The target is the purine-binding chemotaxis protein CheW from a Deltaproteobacteria bacterium.

Target sequence: MEREAESPVLKQERDESLVSLEEMLYEGARLYEDKEVREEKRQWIVFRLHREYYGIEISKIKEILKRPKITPLPFGPPWISGVTNFRGNILSVTDLKRVLGLPKEEGVEETKMIVVESGSMETGVLVDEVLDSVEVSIDQMEPLPHLLREEMEGVLEGAWRWGEKWVGLVHIEKLLEKGSEGRDEESSIWSVF

Starting minibinder: QPFFFFFFLFIFFYLAKWLLESDDDDDPDMRELFIRQARRFINSDANDEPSQRLKRYLRRLLQ

Co-folded model of the target and the binder:
Amino acid sequence: MEREAESPVLKQERDESLVSLEEMLYEGARLYEDKEVREEKRQWIVFRLHREYYGIEISKIKEILKRPKITPLPFGPPWISGVTNFRGNILSVTDLKRVLGLPKEEGVEETKMIVVESGSMETGVLVDEVLDSVEVSIDQMEPLPHLLREEMEGVLEGAWRWGEKWVGLVHIEKLLEKGSEGRDEESSIWSVF
Amino acid sequence: QPFFFFFFLFIFFYLAKWLLESDDDDDPDMRELFIRQARRFINSDANDEPSQRLKRYLRRLLQ
């Protein structure tokens, strides 16, 4: 159990201005609740990648599977691990650790694949462990703390404190956009056709 | 927006390159799946410009 994940203020310096800041944050939260009590709550599946925790909204999850056989794609984008057979169709498999700037550990394989979708787009993401489901309202979602890695910006929509842990909340549409960043190479694809 | 335009066409392009450059015994189950899905796409009702170009390419690839 990590001891450092307590309150959002924990990572900030503690002095008398922090006491005054806390009073202002409390007042802002009270006014916000008075005006926006109808904030939607969303359900998330929490999973582990390396030593970090992330969430994907359940409404964007099509299926959770044991890791399937994955056919590598030579010449494909580095964030695509390969393809697999999902329900008799070809499904791309996104290397979420690489997208998020996480290390790949030798001798350790991701155990599950989460099939995610938005609109007509879908991909499988490999995860080390599926842990739990949680309910998060938009007003409980916090800005990411000081980013540890540049890769995290642009594919997360926020953070949420789960007990003593921080959970990075994945923005599925931005993840799917990231997976399509081979468009410069795709423009040359049309020259072959 | 085309139904599979950015992810599907993109992936099919790399799968087509893989098909041309790998040995026939390299992952025969995926080869069969790709060929089946390519034929299914060729025979589909998709008729926008990107789909017609992909259909022409796949027809040449699979002949």

Every structure and outcome here is a computer prediction, and none comes from an experiment.

## Variant 1: positions 8 and 18

Q: What happens when the binder's Phe8 changes to Pro and its Trp18 to Tyr?

A: The pair is expected to help, and this variant becomes the incumbent, the design to beat. In the binder's first helix, Tyr18 rests against the target's Thr71 and Pro74 as Trp did, so a smaller aromatic ring seems sufficient. Position 8, in the opening loop, has no stable contact either way, though Pro may stiffen it. Neither mutation can take sole credit.

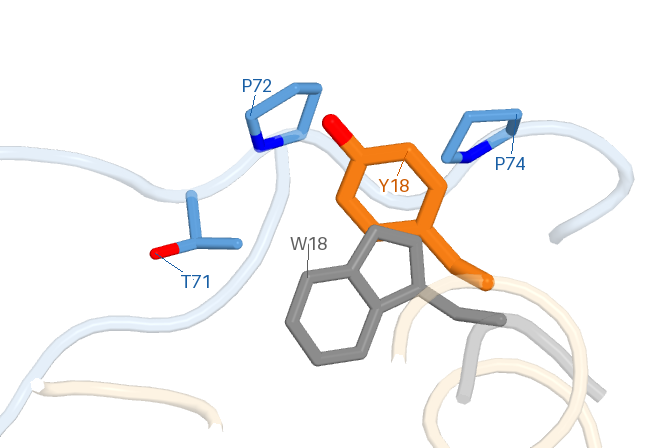
Trp18 to Tyr beside the target's Thr71, Pro72 and Pro74, with the old side chain gray, the new one orange and target residues blue. Here and below, any dashes link polar atoms that lie close in one sampled model; only those that persist from model to model count as bonds in the text.

## Variant 2: positions 17 and 18

Q: What about Lys17 to Thr with Tyr18 to Ser?

A: This is expected to hurt. Ser18 only grazes the target's Pro72 and Pro74, and the binder's Tyr14 loses the target's Leu73. Neither residue at position 17 holds a contact here, so the likelier cause is the missing ring, whose broad face suits a proline-rich loop.

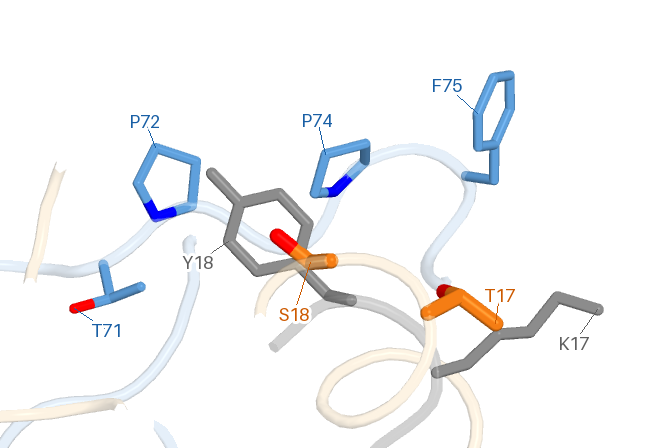
Tyr18 to Ser and Lys17 to Thr, with the target's Thr71, Pro72, Pro74 and Phe75.

## Variant 3: positions 9 and 30

Q: How does the binder fare with Leu9 to Ala and Met30 to Ser?

A: The mutations are expected to hurt badly, and the binder can no longer be placed reliably. In the incumbent, Leu9 in the first helix meets the target's Trp190, while Met30 in the second spans the target's Thr71, Val83, Thr84 and Ile90. Short, polar Ser probably cannot cover that largely nonpolar patch, though Ala9 may contribute to the loss.

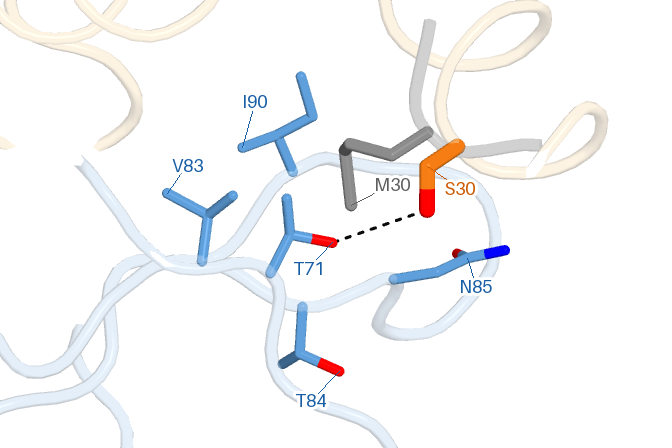
Met30 to Ser, with the target's Thr71, Val83, Thr84, Asn85 and Ile90.

## Variant 4: positions 4 and 50

Q: Do Phe4 to Arg and Pro50 to Glu change anything?

A: They are expected to make little difference, so the incumbent stays. Position 4 holds no lasting contact before or after. In the third helix, Glu50 keeps Pro's contact with the target's Trp190 but brings a negative charge near the target's Glu186, with no evident net cost.

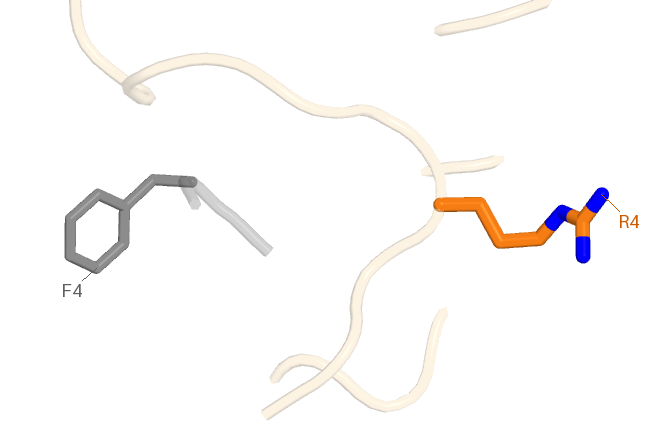
Phe4 to Arg, with the old binder overlaid on the new pose and no target residue near enough to draw.

## Variant 5: positions 9 and 40

Q: Suppose Leu9 changes to Thr and Arg40 to Asn?

A: No real change is expected, and neither mutation is kept. Thr9 trades nonpolar contact with the target's Trp190 for a hydrogen bond to its Glu186. In the second helix, Asn40 gives up Arg's faint touch on the target's Asn89. Leu9 appears replaceable, which points more toward Met30 in variant 3.

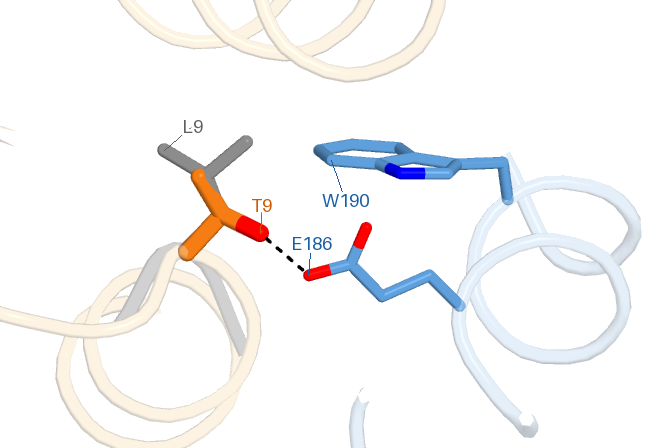
Leu9 to Thr, with the target's Glu186 and Trp190.

## Variant 6: positions 27 and 37

Q: What follows from Asp27 to Tyr and Gln37 to His?

A: Together they are expected to hurt severely. Asp27, in the loop before the second helix, forms a salt bridge with the target's Lys69 and a hydrogen bond to its Thr71. Tyr27 loses both and simply leans on Thr71 and Pro72. In the second helix, His37 retains Gln's hydrogen bond to the target's Gly88 backbone but loses the bond to Asn89 and the packing against Asn89 and Ile90. Either set of losses could explain the result.

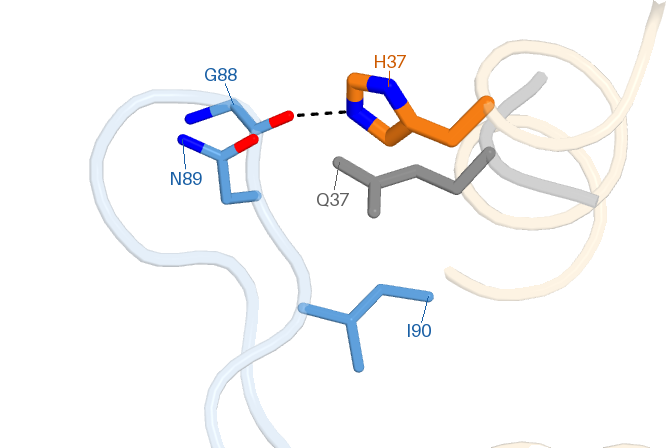
Gln37 to His, with the target's Gly88, Asn89 and Ile90.

## Variant 7: positions 4 and 40

Q: And Phe4 to Leu with Arg40 to Gly?

A: The expected effect is neutral, and the incumbent stands. Position 4 again has no settled partner, and Gly40 gives up only Arg's marginal contact with the target's Asn89. Neither side chain seems to carry the interface.

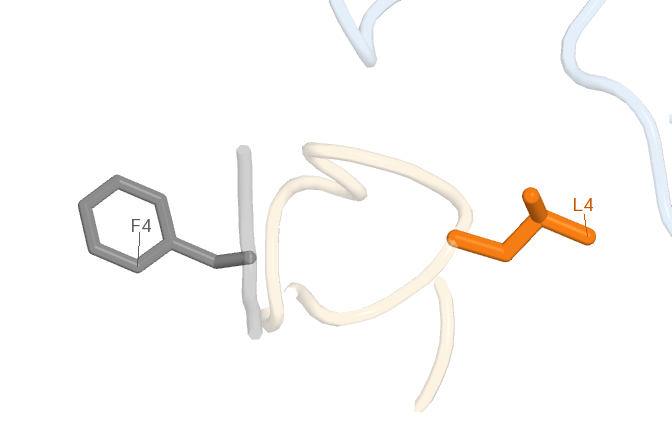
Phe4 to Leu, with the old binder superimposed on the new pose and no target residue within drawing range.

## Variant 8: positions 15 and 37

Q: What do Leu15 to Trp and Gln37 to Leu do?

A: They are expected to hurt greatly, leaving no trustworthy model of the complex. Leu15, in the first helix, fits among the target's Leu73, Val83 and Ile90, where Trp may be too bulky. Leu37, meanwhile, has no polar group to replace Gln's hydrogen bonds to the target's Gly88 and Asn89. The two explanations cannot be separated.

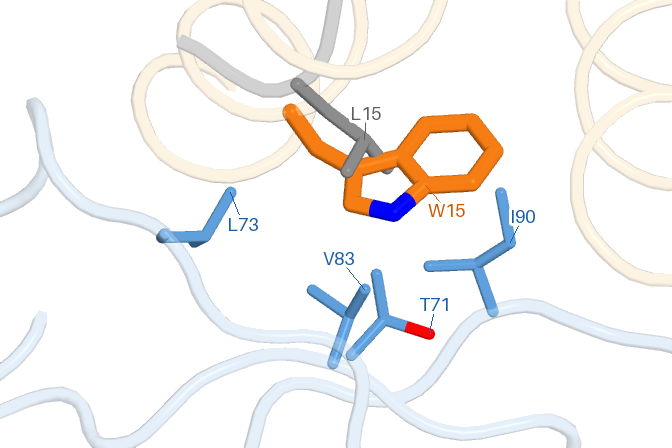
Leu15 to Trp, with the target's Thr71, Leu73, Val83 and Ile90.

## Variant 9: positions 4 and 34

Q: Where do Phe4 to Trp and Phe34 to Leu lead?

A: These are expected to help, and both pass into a new incumbent. Trp4 finds no regular partner. In the second helix, Leu34 meets the target's Ile90 as Phe did, and the binder's Met30 now also reaches the target's Asn85. The smaller Leu may let the helix settle closer, but the contacts explain little of the gain.

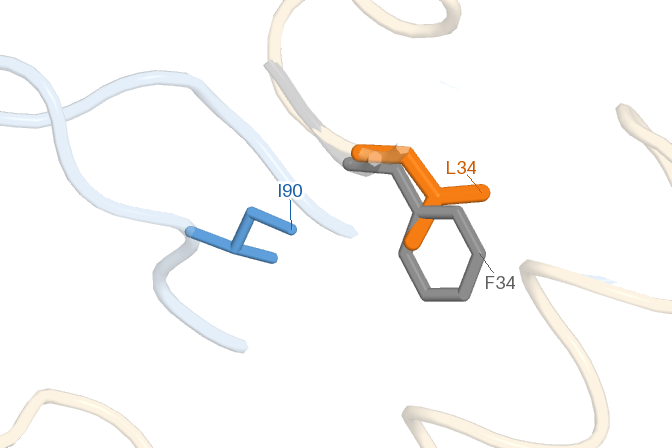
Phe34 to Leu beside the target's Ile90.

## Variant 10: positions 7 and 50

Q: What is the effect of Phe7 to Met and Pro50 to Asp?

A: The combination is expected to help and takes over as incumbent. In the opening loop, Phe7 lay against the target's Ile90, whereas Met7 only brushes its Ser92. Asp50 makes firmer contact with the target's Trp190 than Pro does in the previous incumbent. That could contribute, but Glu50 also touched Trp190 in a variant that gained nothing, so the cause is uncertain.

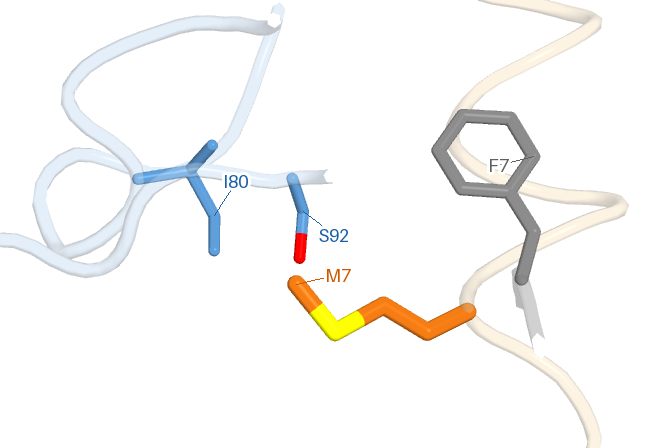
Phe7 to Met near the target's Ile80 and Ser92, with the old binder overlaid on the new pose.

## Variant 11: positions 6 and 15

Q: How about Phe6 to Asn with Leu15 to Ile?

A: This pairing is expected to hurt. Unlike the unattached Phe6, Asn6 hydrogen-bonds to the target's Ile90 backbone and Glu122, including a backbone-to-backbone bond with Glu122. However, Ile15 keeps the target's Val83 and Ile90 while losing Leu73. The binder's Tyr14, Lys17 and Tyr18 also lose the target's Leu73, Phe75 and Thr71, respectively. Ile branches closer to the backbone than Leu and may shift the first helix.

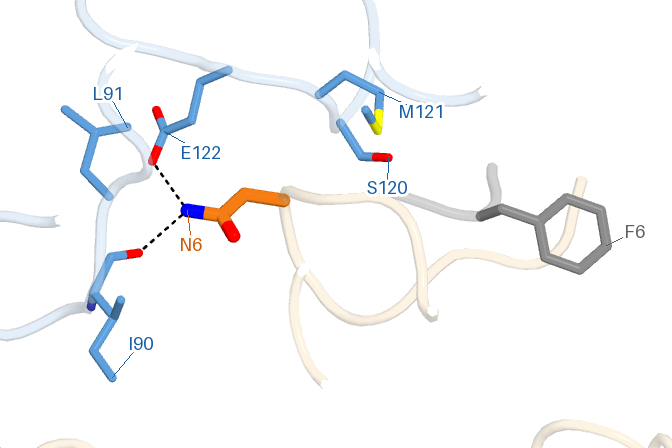
Phe6 to Asn with the target's Ile90, Leu91, Ser120, Met121 and Glu122, the old binder superimposed on the new pose.

## Variant 12: positions 37 and 53

Q: What comes of Gln37 to Glu and Arg53 to Lys?

A: They are expected to hurt. Glu37 loses Gln's hydrogen bonds to the target's Gly88 and Asn89, and only skims Asn89 and Ile90. In the third helix, Lys53 sits more firmly against the target's Trp190 and Phe193 than Arg did. Suspicion therefore falls on Glu, whose charged side chain cannot donate a hydrogen bond as Gln's amide can.

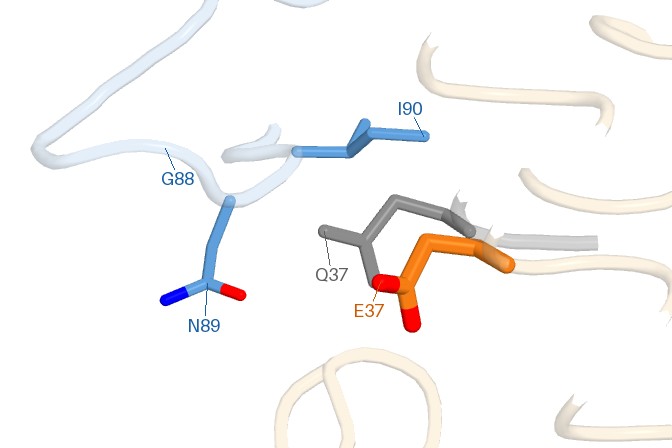
Gln37 to Glu, with the target's Gly88, Asn89 and Ile90.

## Variant 13: positions 5 and 33

Q: What if Phe5 changes to His and Leu33 to His?

A: This is expected to hurt a great deal. In the opening loop, His5 gains only a light touch on the target's Ser120. In the second helix, Leu33 lay against the target's Asn85 and Ile90. His33 leaves Asn85, contacts Gly88, Asn89 and Ile90, and hydrogen-bonds to the Gly88 backbone. The binder's Gln37 loses its bonds to the target's Gly88 and Asn89, so His33 may be displacing its neighbor.

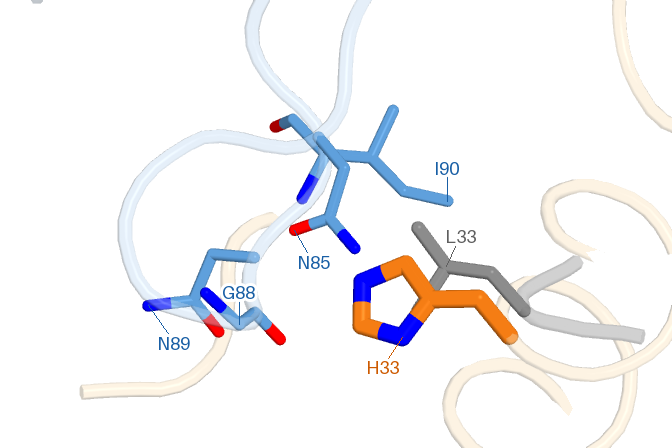
Leu33 to His, with the target's Asn85, Gly88, Asn89 and Ile90.

## Variant 14: positions 9 and 15

Q: How do Leu9 to Pro and Leu15 to Ile turn out?

A: The pair is expected to hurt substantially. Pro9 loses the target's Trp190 and, lacking a backbone NH, may distort the first helix. Ile15 keeps Leu's partners this time, but the binder's Tyr14 and Lys17 again lose the target's Leu73 and Phe75. That repetition suggests Ile15 unsettles the helix, with Pro9 perhaps adding to the harm.

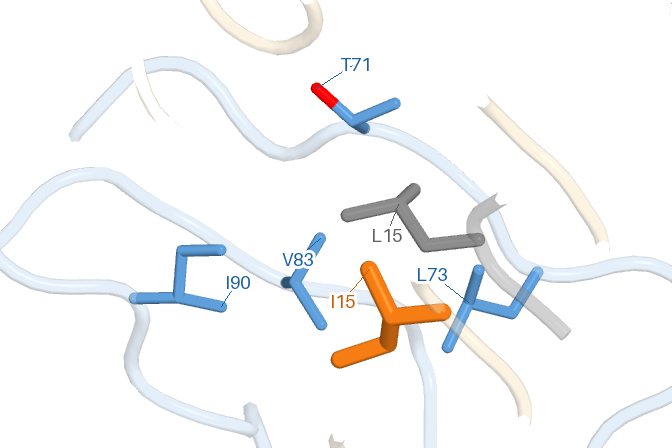
Leu15 to Ile, with the target's Thr71, Leu73, Val83 and Ile90.

## Variant 15: positions 5 and 6

Q: What results from Phe5 to Leu with Phe6 to Asn?

A: This is expected to help, and the variant becomes the incumbent. Where neither Phe held a contact, Leu5 grazes the target's Ser120 and Met121, and Asn6 rests against its Glu122 with a backbone-to-backbone hydrogen bond. The binder's Met7 gains the target's Leu91 and Ser92, and Pro8 gains its Met121, although Gln37 loses its bond to the target's Gly88. The opening loop appears better anchored, which further implicates Ile15 in variant 11.

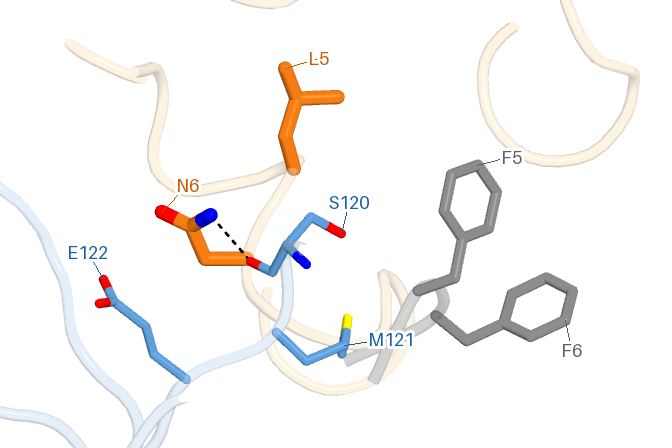
Phe6 to Asn and Phe5 to Leu near the target's Ser120, Met121 and Glu122, with the old binder overlaid on the new pose.

## What the predictions favor

Variant 15 is the best design overall, with a confidently modelled interface, and is predicted to do far better than the start. It carries Trp4, Leu5, Asn6, Met7, Pro8, Tyr18, Leu34 and Asp50.

Final sequence: QPFWLNMPLFIFFYLAKYLLESDDDDDPDMRELLIRQARRFINSDANDEDSQRLKRYLRRLLQ

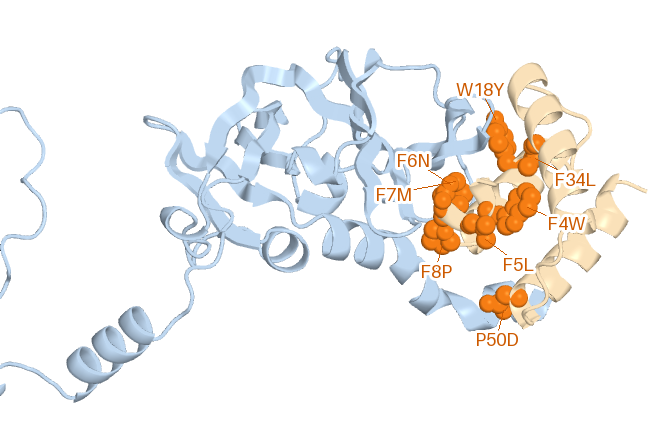
The final complex, with the target pale blue, the binder pale orange and side chains that differ from the start as orange spheres.

With every mutation tested in a pair, individual preferences remain inferences. The predictions favor nonpolar side chains of moderate size around the target's Leu73, Val83 and Ile90, supplied by the binder's Leu15, Met30, Leu33 and Leu34. They favor aromatic rings at binder positions 14 and 18, along the target loop from Thr71 to Pro77. The binder's Phe13, Asp50, Arg53 and Tyr57 cover the target's Ile189, Trp190 and Phe193.

Among polar residues, they favor the binder's Asp27 opposite the target's Lys69 and Thr71, and Asn6 beside the target's Glu122. Gln is preferred at binder position 37, although in the final model it retains only packing against the target's Ile90. Binder positions 4 and 40 appear tolerant.

The binder changes to avoid, judging by the variants that carry them, are Ser at 18 or 30, Trp or Ile at 15, Pro at 9, His at 33, and replacing Asp27 or Gln37.